Side-chain recognition between a minibinder and an MGMT family protein

The target is an MGMT family protein from Desulfuromonadales. Its binding site is a largely helical surface with adjoining loops, where hydrophobic side chains lie beside charged ones.

Target sequence: MAEKKTGLLFQCIYTLVKQIPPGYVCSYGCLAQKVGCTARTVGFALSALPARNDVPWQRIVNSRGMISPRADGGRHQLQRDLLEIEGVCFDGTNRIDLIAHGWNFP

Starting minibinder, 82 residues: MSEKEREKKRENIEMILDAGKAIMITIIERYAKKFGSKKSSKKKKKFKKKYKEIVKLAKKGGLDEKEVVKKVKSAIKDFKKQ

Folding the sequences together gives this model.
Amino acid sequence: MAEKKTGLLFQCIYTLVKQIPPGYVCSYGCLAQKVGCTARTVGFALSALPARNDVPWQRIVNSRGMISPRADGGRHQLQRDLLEIEGVCFDGTNRIDLIAHGWNFP
Amino acid sequence: MSEKEREKKRENIEMILDAGKAIMITIIERYAKKFGSKKSSKKKKKFKKKYKEIVKLAKKGGLDEKEVVKKVKSAIKDFKKQ
């Protein structure tokens, strides 16, 4: 029961992340609210993705507009590089302007 | 550099190249919708040529992650310039 619900929840999370266009980001909390789960669960779902996947996980950041320290295994620099390729700008304190780059799900 | 570190570096470079290609497909499609397929086709060819060179250099091991990122960004910027 719990495993089946977790699998459905992760798929819901991935489906919504795939809707975020390049150049935009969403916080863990905002995505969690849309899905109906916790920000921690969003983090777990993204960390469960294999190295090669079609989910734009790089577009999920924390509520401060920063790459989460919980991003695993040295992915911090990779996430930054991918976002910069998409045209996302980081300011001098390594923050993304969530007004400029934040995604509002329809 | 350890074998584990070398493998991780290769994986990261592949992710960067895959991401750049995927993003450019999206950008090209948006451009064609806005400005028409004729103008988009010329720009698409120019991007493909530049991107093949980036992939070729990366396969030879001639580029580190930062160099790949820089070249991918430059290719995207060149596409948007015209």

At the start, the binder's first helix lies against target P22, L78 and E86 and forms a salt bridge with target R52. Its third helix meets target D81, E84 and I85. All structures and binding changes described here are computed, not measured. Each step introduces one or more mutations into the parent, the best binder design up to that point.

The first step, I16->A, shortens a first-helix isoleucine that rests against target L78. The variant is predicted to bind more weakly. It cannot be placed reliably on the target, so the loss of useful hydrophobic contact is only an inference.

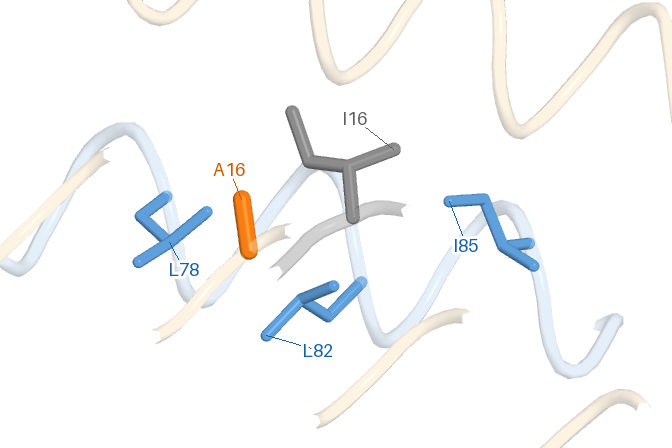
Binder I16->A is shown with target L78, L82 and I85, with the old side chain gray, the new one orange and target residues blue. The close-ups each come from a single predicted structure, whose polar contacts are dashed; the text counts only contacts that most of the models share.

K73->D reverses the charge of a third-helix lysine that touches target E84 and I85 and forms a salt bridge with the glutamate. A much weaker binder is expected. No reliable bound arrangement emerges, but aspartate plausibly turns attraction to this acidic patch into repulsion.

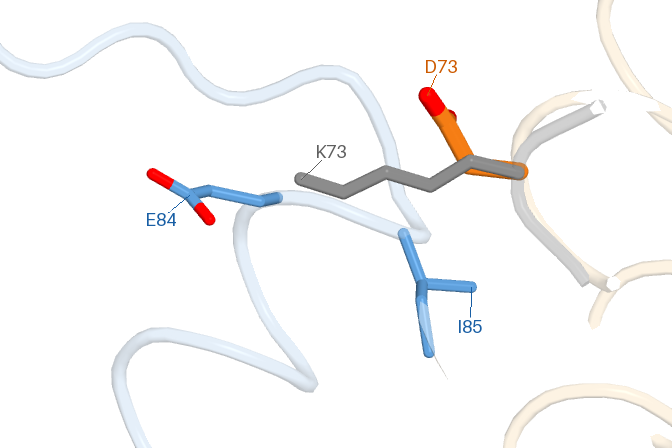
Binder K73->D is superimposed on the parent's pose beside target E84 and I85.

R30->T replaces a first-helix arginine that has no lasting contact with the target. Predicted binding is essentially unchanged, and the parent is kept. Threonine also stays clear of the target.

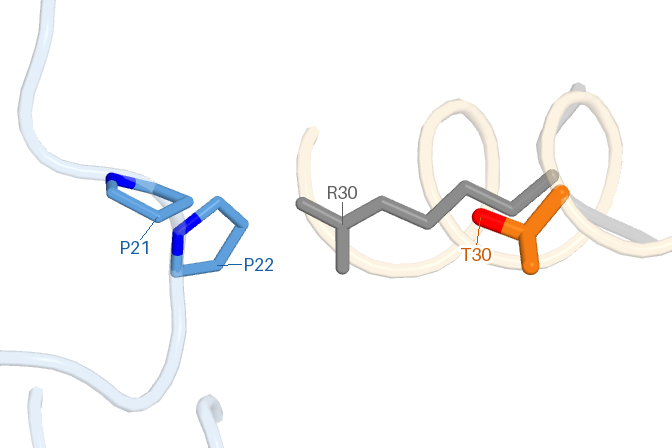
Binder R30->T is shown with target P21 and P22.

A19->M enlarges a first-helix alanine that just grazes target L82. This design is expected to be a weaker binder. Methionine settles against that leucine, and binder D18 gains a salt bridge with target R52, so the added contacts do not explain the loss.

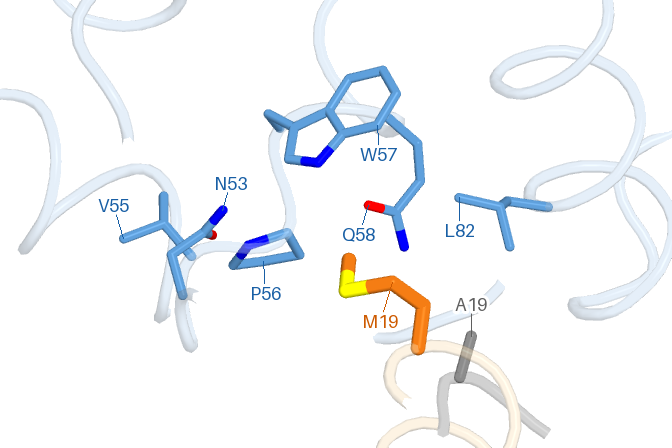
Binder A19->M appears with target V55, W57 and L82.

M15->F alters a first-helix methionine in light contact with target A51, L78 and L82. The prediction is for weaker binding. The ring lies against target W57, L78 and L82, but it may adapt to this surface less well than a flexible chain.

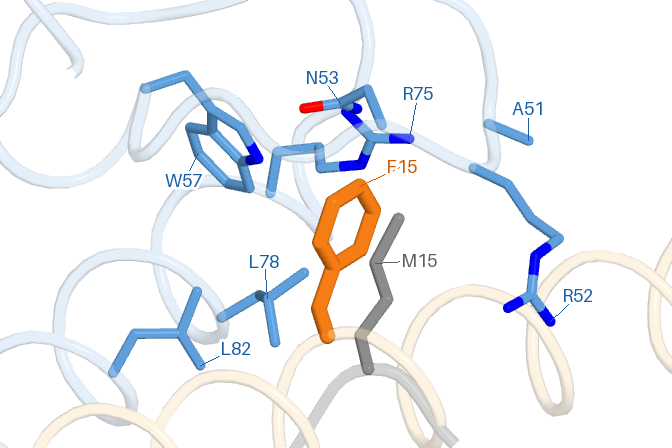
Binder M15->F is shown with target A51, W57, L78 and L82.

V69->I adds a carbon to a third-helix valine resting on target D81. The variant is expected to bind about as well as the parent and is not retained. Isoleucine makes the same contact, suggesting that either branched side chain fits.

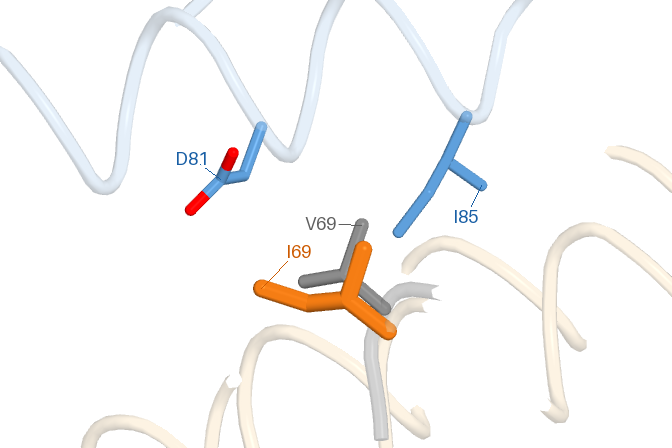
Binder V69->I appears with target D81 and I85.

M15->D/A19->F changes two residues that brush target L82, the methionine also reaching target A51 and L78. Together they are predicted to weaken binding. Aspartate keeps the faint contacts, phenylalanine meets target V55, W57 and L82, and binder D18 pairs with target R52. Either a charge beside leucines or bulk at position 19 could be responsible.

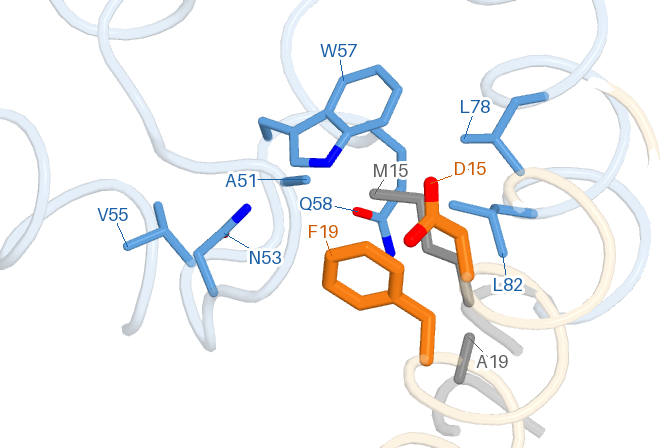
Binder M15->D/A19->F is shown with target V55, W57, L78 and L82.

K66->D reverses a third-helix charge that makes no persistent target contact. Computed binding stays level, and the parent stands. The aspartate lies near target D81, but the like charges seem tolerated, perhaps because water screens them.

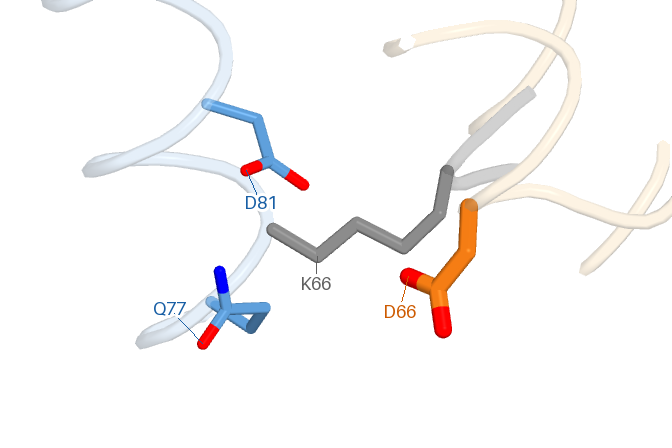
Binder K66->D appears with target Q77 and D81.

V69->M puts a longer, unbranched chain in place of the valine on target D81. The result is expected to be a weaker binder. Methionine reaches target I85 as well, and binder D18 pairs with target R52. Since isoleucine is tolerated, this position may prefer a compact, branched shape.

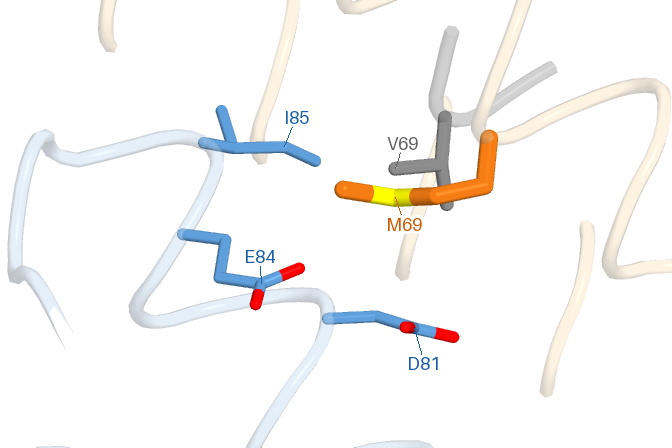
Binder V69->M is shown with target D81, E84 and I85.

K8->D changes a lysine early in the first helix that does not consistently reach the target. No appreciable change in binding is predicted, and the mutation is set aside. Aspartate likewise finds no partner, which probably explains the indifference.

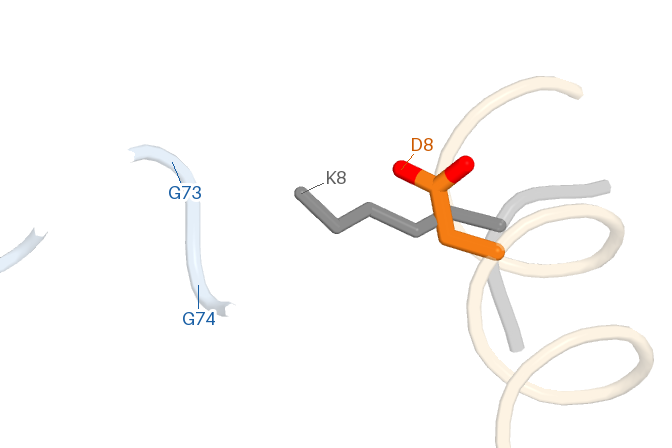
Binder K8->D appears with target G73 and G74.

I16->V trims one carbon from the isoleucine against target L78. The variant is predicted to bind more tightly and becomes the parent. Valine makes light contact with target L78, L82 and I85. Given the result with alanine, an intermediate size may let the helix settle while preserving enough hydrophobic surface.

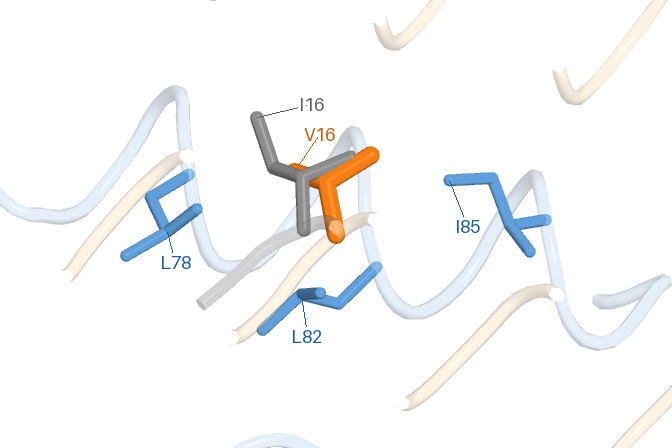
Binder I16->V is shown with target L78, L82 and I85.

K73->Y replaces the lysine that pairs with target E84 and leans on target I85. Predicted binding is far weaker. Tyrosine keeps the isoleucine contact but loses the salt bridge, and new contacts by binder D18, E65 and V69 do not compensate. Together with the aspartate variant, this points to a need for positive charge.

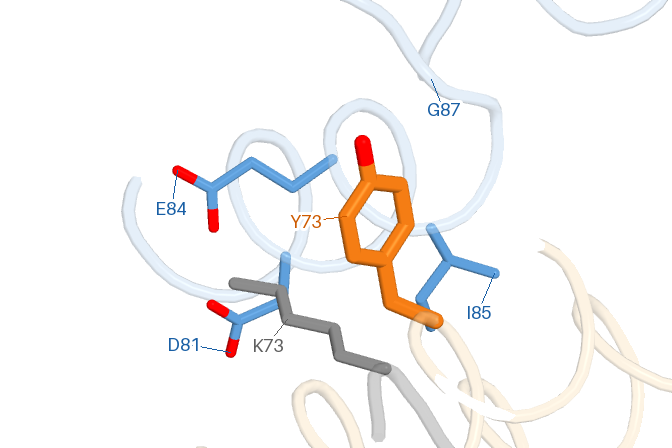
Binder K73->Y appears with target D81, E84 and I85.

A19->S adds a hydroxyl to the alanine, which now skims target L82 and I85. The design is predicted to bind more weakly. Serine touches both lightly, along with target E86, and its polar group may be poorly accommodated beside the hydrophobic pair.

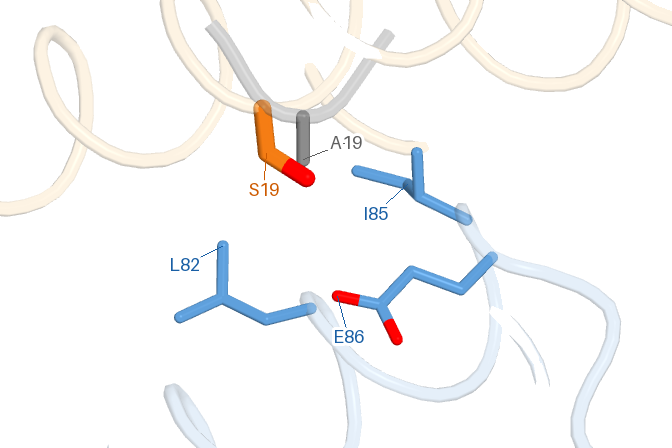
Binder A19->S is shown with target L82, I85 and E86.

V72->L enlarges a third-helix valine seated on target I85. Expected binding is much the same, so valine stays. Leucine preserves the contact, while binder E65 and V69 gain packing and binder K73 loses some, changes that may cancel out.

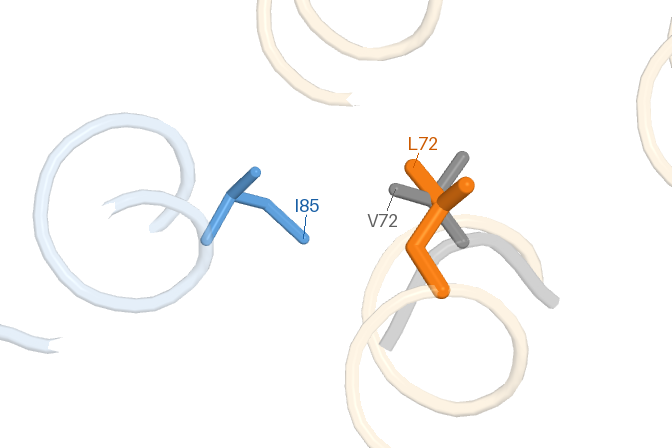
Binder V72->L appears beside target I85.

I23->R/L57->E changes a first-helix isoleucine lying against target P22, I85 and E86, and a second-helix leucine with no regular target contact. This variant is expected to be a stronger binder, and both mutations pass into the parent. Arginine forms a hydrogen bond to the backbone of target I85 and rests on target E86, while the new glutamate stays off the interface. Binder M15 now presses against target W57 and L82, and binder A19 against target I85. Arginine plausibly suits the acidic surroundings, but this step does not separate the two mutations.

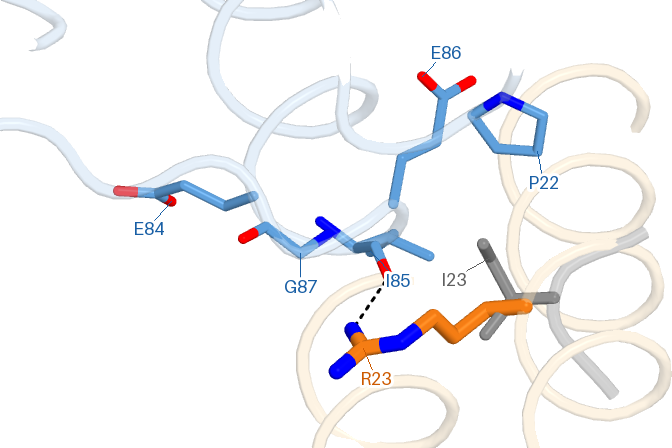
Binder I23->R is shown with target P22, I85 and E86.

R23->M replaces that arginine, with its backbone hydrogen bond and its contact with target E86. Weaker binding is predicted. Methionine still touches the glutamate, but the hydrogen bond disappears and binder M15 and A19 lose some packing, although binder E14 pairs with target R52. This supports a contribution from the arginine itself, through charge or hydrogen bonding.

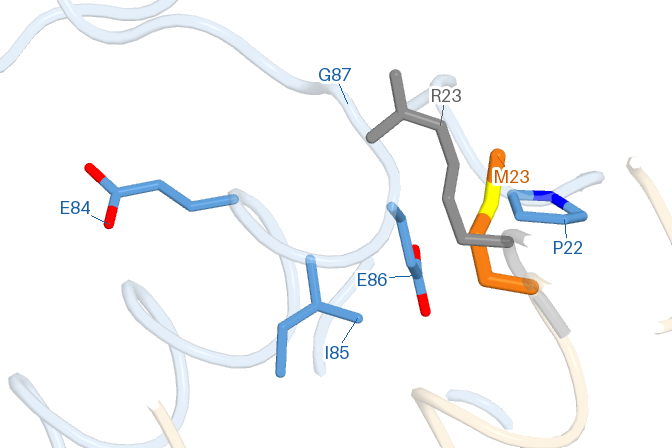
Binder R23->M appears with target P22, I85 and E86.

I76->M exchanges a third-helix isoleucine that only just reaches target I85. Tighter binding is predicted, and this design becomes the parent. Methionine's contact is equally faint, and binder R23 loses its backbone hydrogen bond. The contacts do not account for the gain, though they suggest that this bond is dispensable.

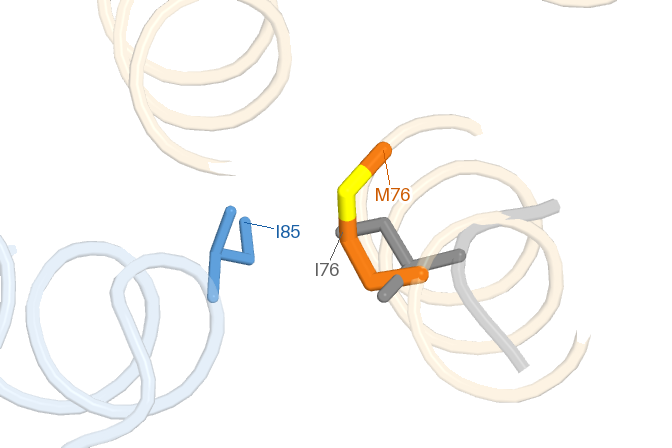
Binder I76->M is shown beside target I85.

A19->Y/G20->V enlarges first-helix neighbours, an alanine now against target L82 and E86 and a glycine grazing target I85. The pair is expected to bind comparably and is not carried forward. Both new side chains meet target I85, and tyrosine keeps alanine's contacts and adds a hydrogen bond to target E86. Among other shifts, binder M15 leaves target W57 and L82 for L78, so gains may offset losses. Position 19 can thus accept a large residue in at least this setting.

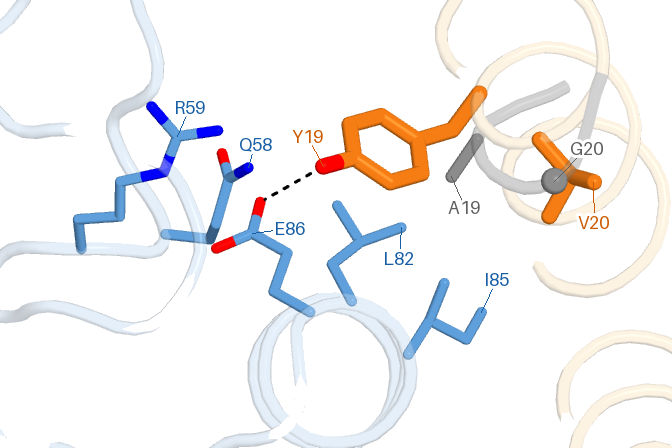
Binder A19->Y/G20->V appears with target L82, I85 and E86, with the parent superimposed on the new pose.

M76->K puts a charge in place of the methionine that brushes target I85. The variant is expected to be a far weaker binder. Lysine forms a hydrogen bond to that residue's backbone, while binder A22 loses contact with target P22. Because isoleucine and methionine both serve here, the cost of partly burying a charge is a possible cause.

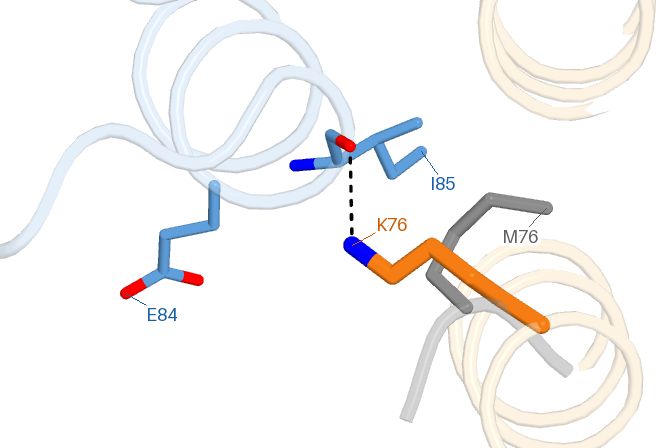
Binder M76->K is shown with target E84 and I85.

The best design carries I16->V/I23->R/L57->E/I76->M. It is predicted to bind far more tightly than the starting design, and its interface is modelled with confidence.

Final sequence: MSEKEREKKRENIEMVLDAGKARMITIIERYAKKFGSKKSSKKKKKFKKKYKEIVKEAKKGGLDEKEVVKKVKSAMKDFKKQ

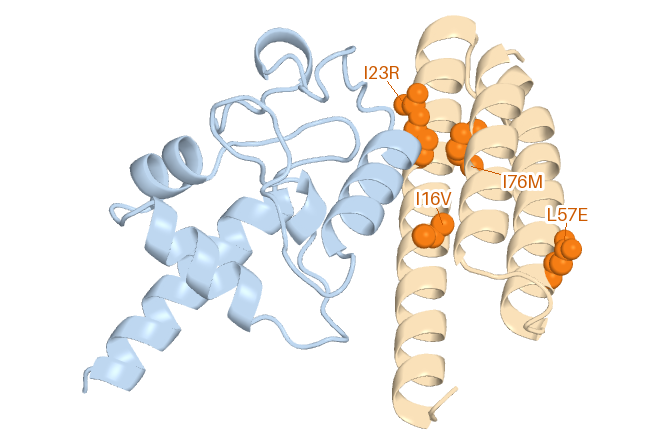
The final complex shows the target in pale blue and the binder in pale orange, with side chains that differ from the start as orange spheres.

The predictions favor a binder that covers target W57, L78, L82 and I85 with moderately sized side chains and offers positive charge to the acids beside them. On the binder's first helix, this means flexible methionine at 15, valine at 16, alanine at 19 and arginine at 23 beside target E86. Binder N12 and A22, both untested, rest on target L78 and P22 respectively. On the third helix, the preference is for branched hydrophobic residues at 69 and 72, methionine at 76 and especially lysine at 73, which pairs with target D81 and E84 in the final model.

The predictions argue against removing the charge at binder position 23 or 73, placing lysine at 76, shrinking 16 to alanine, or using phenylalanine at 15, serine at 19 or methionine at 19 or 69. Larger side chains often add contacts on this surface without improving predicted binding, so fit and charge appear to be better guides than bulk.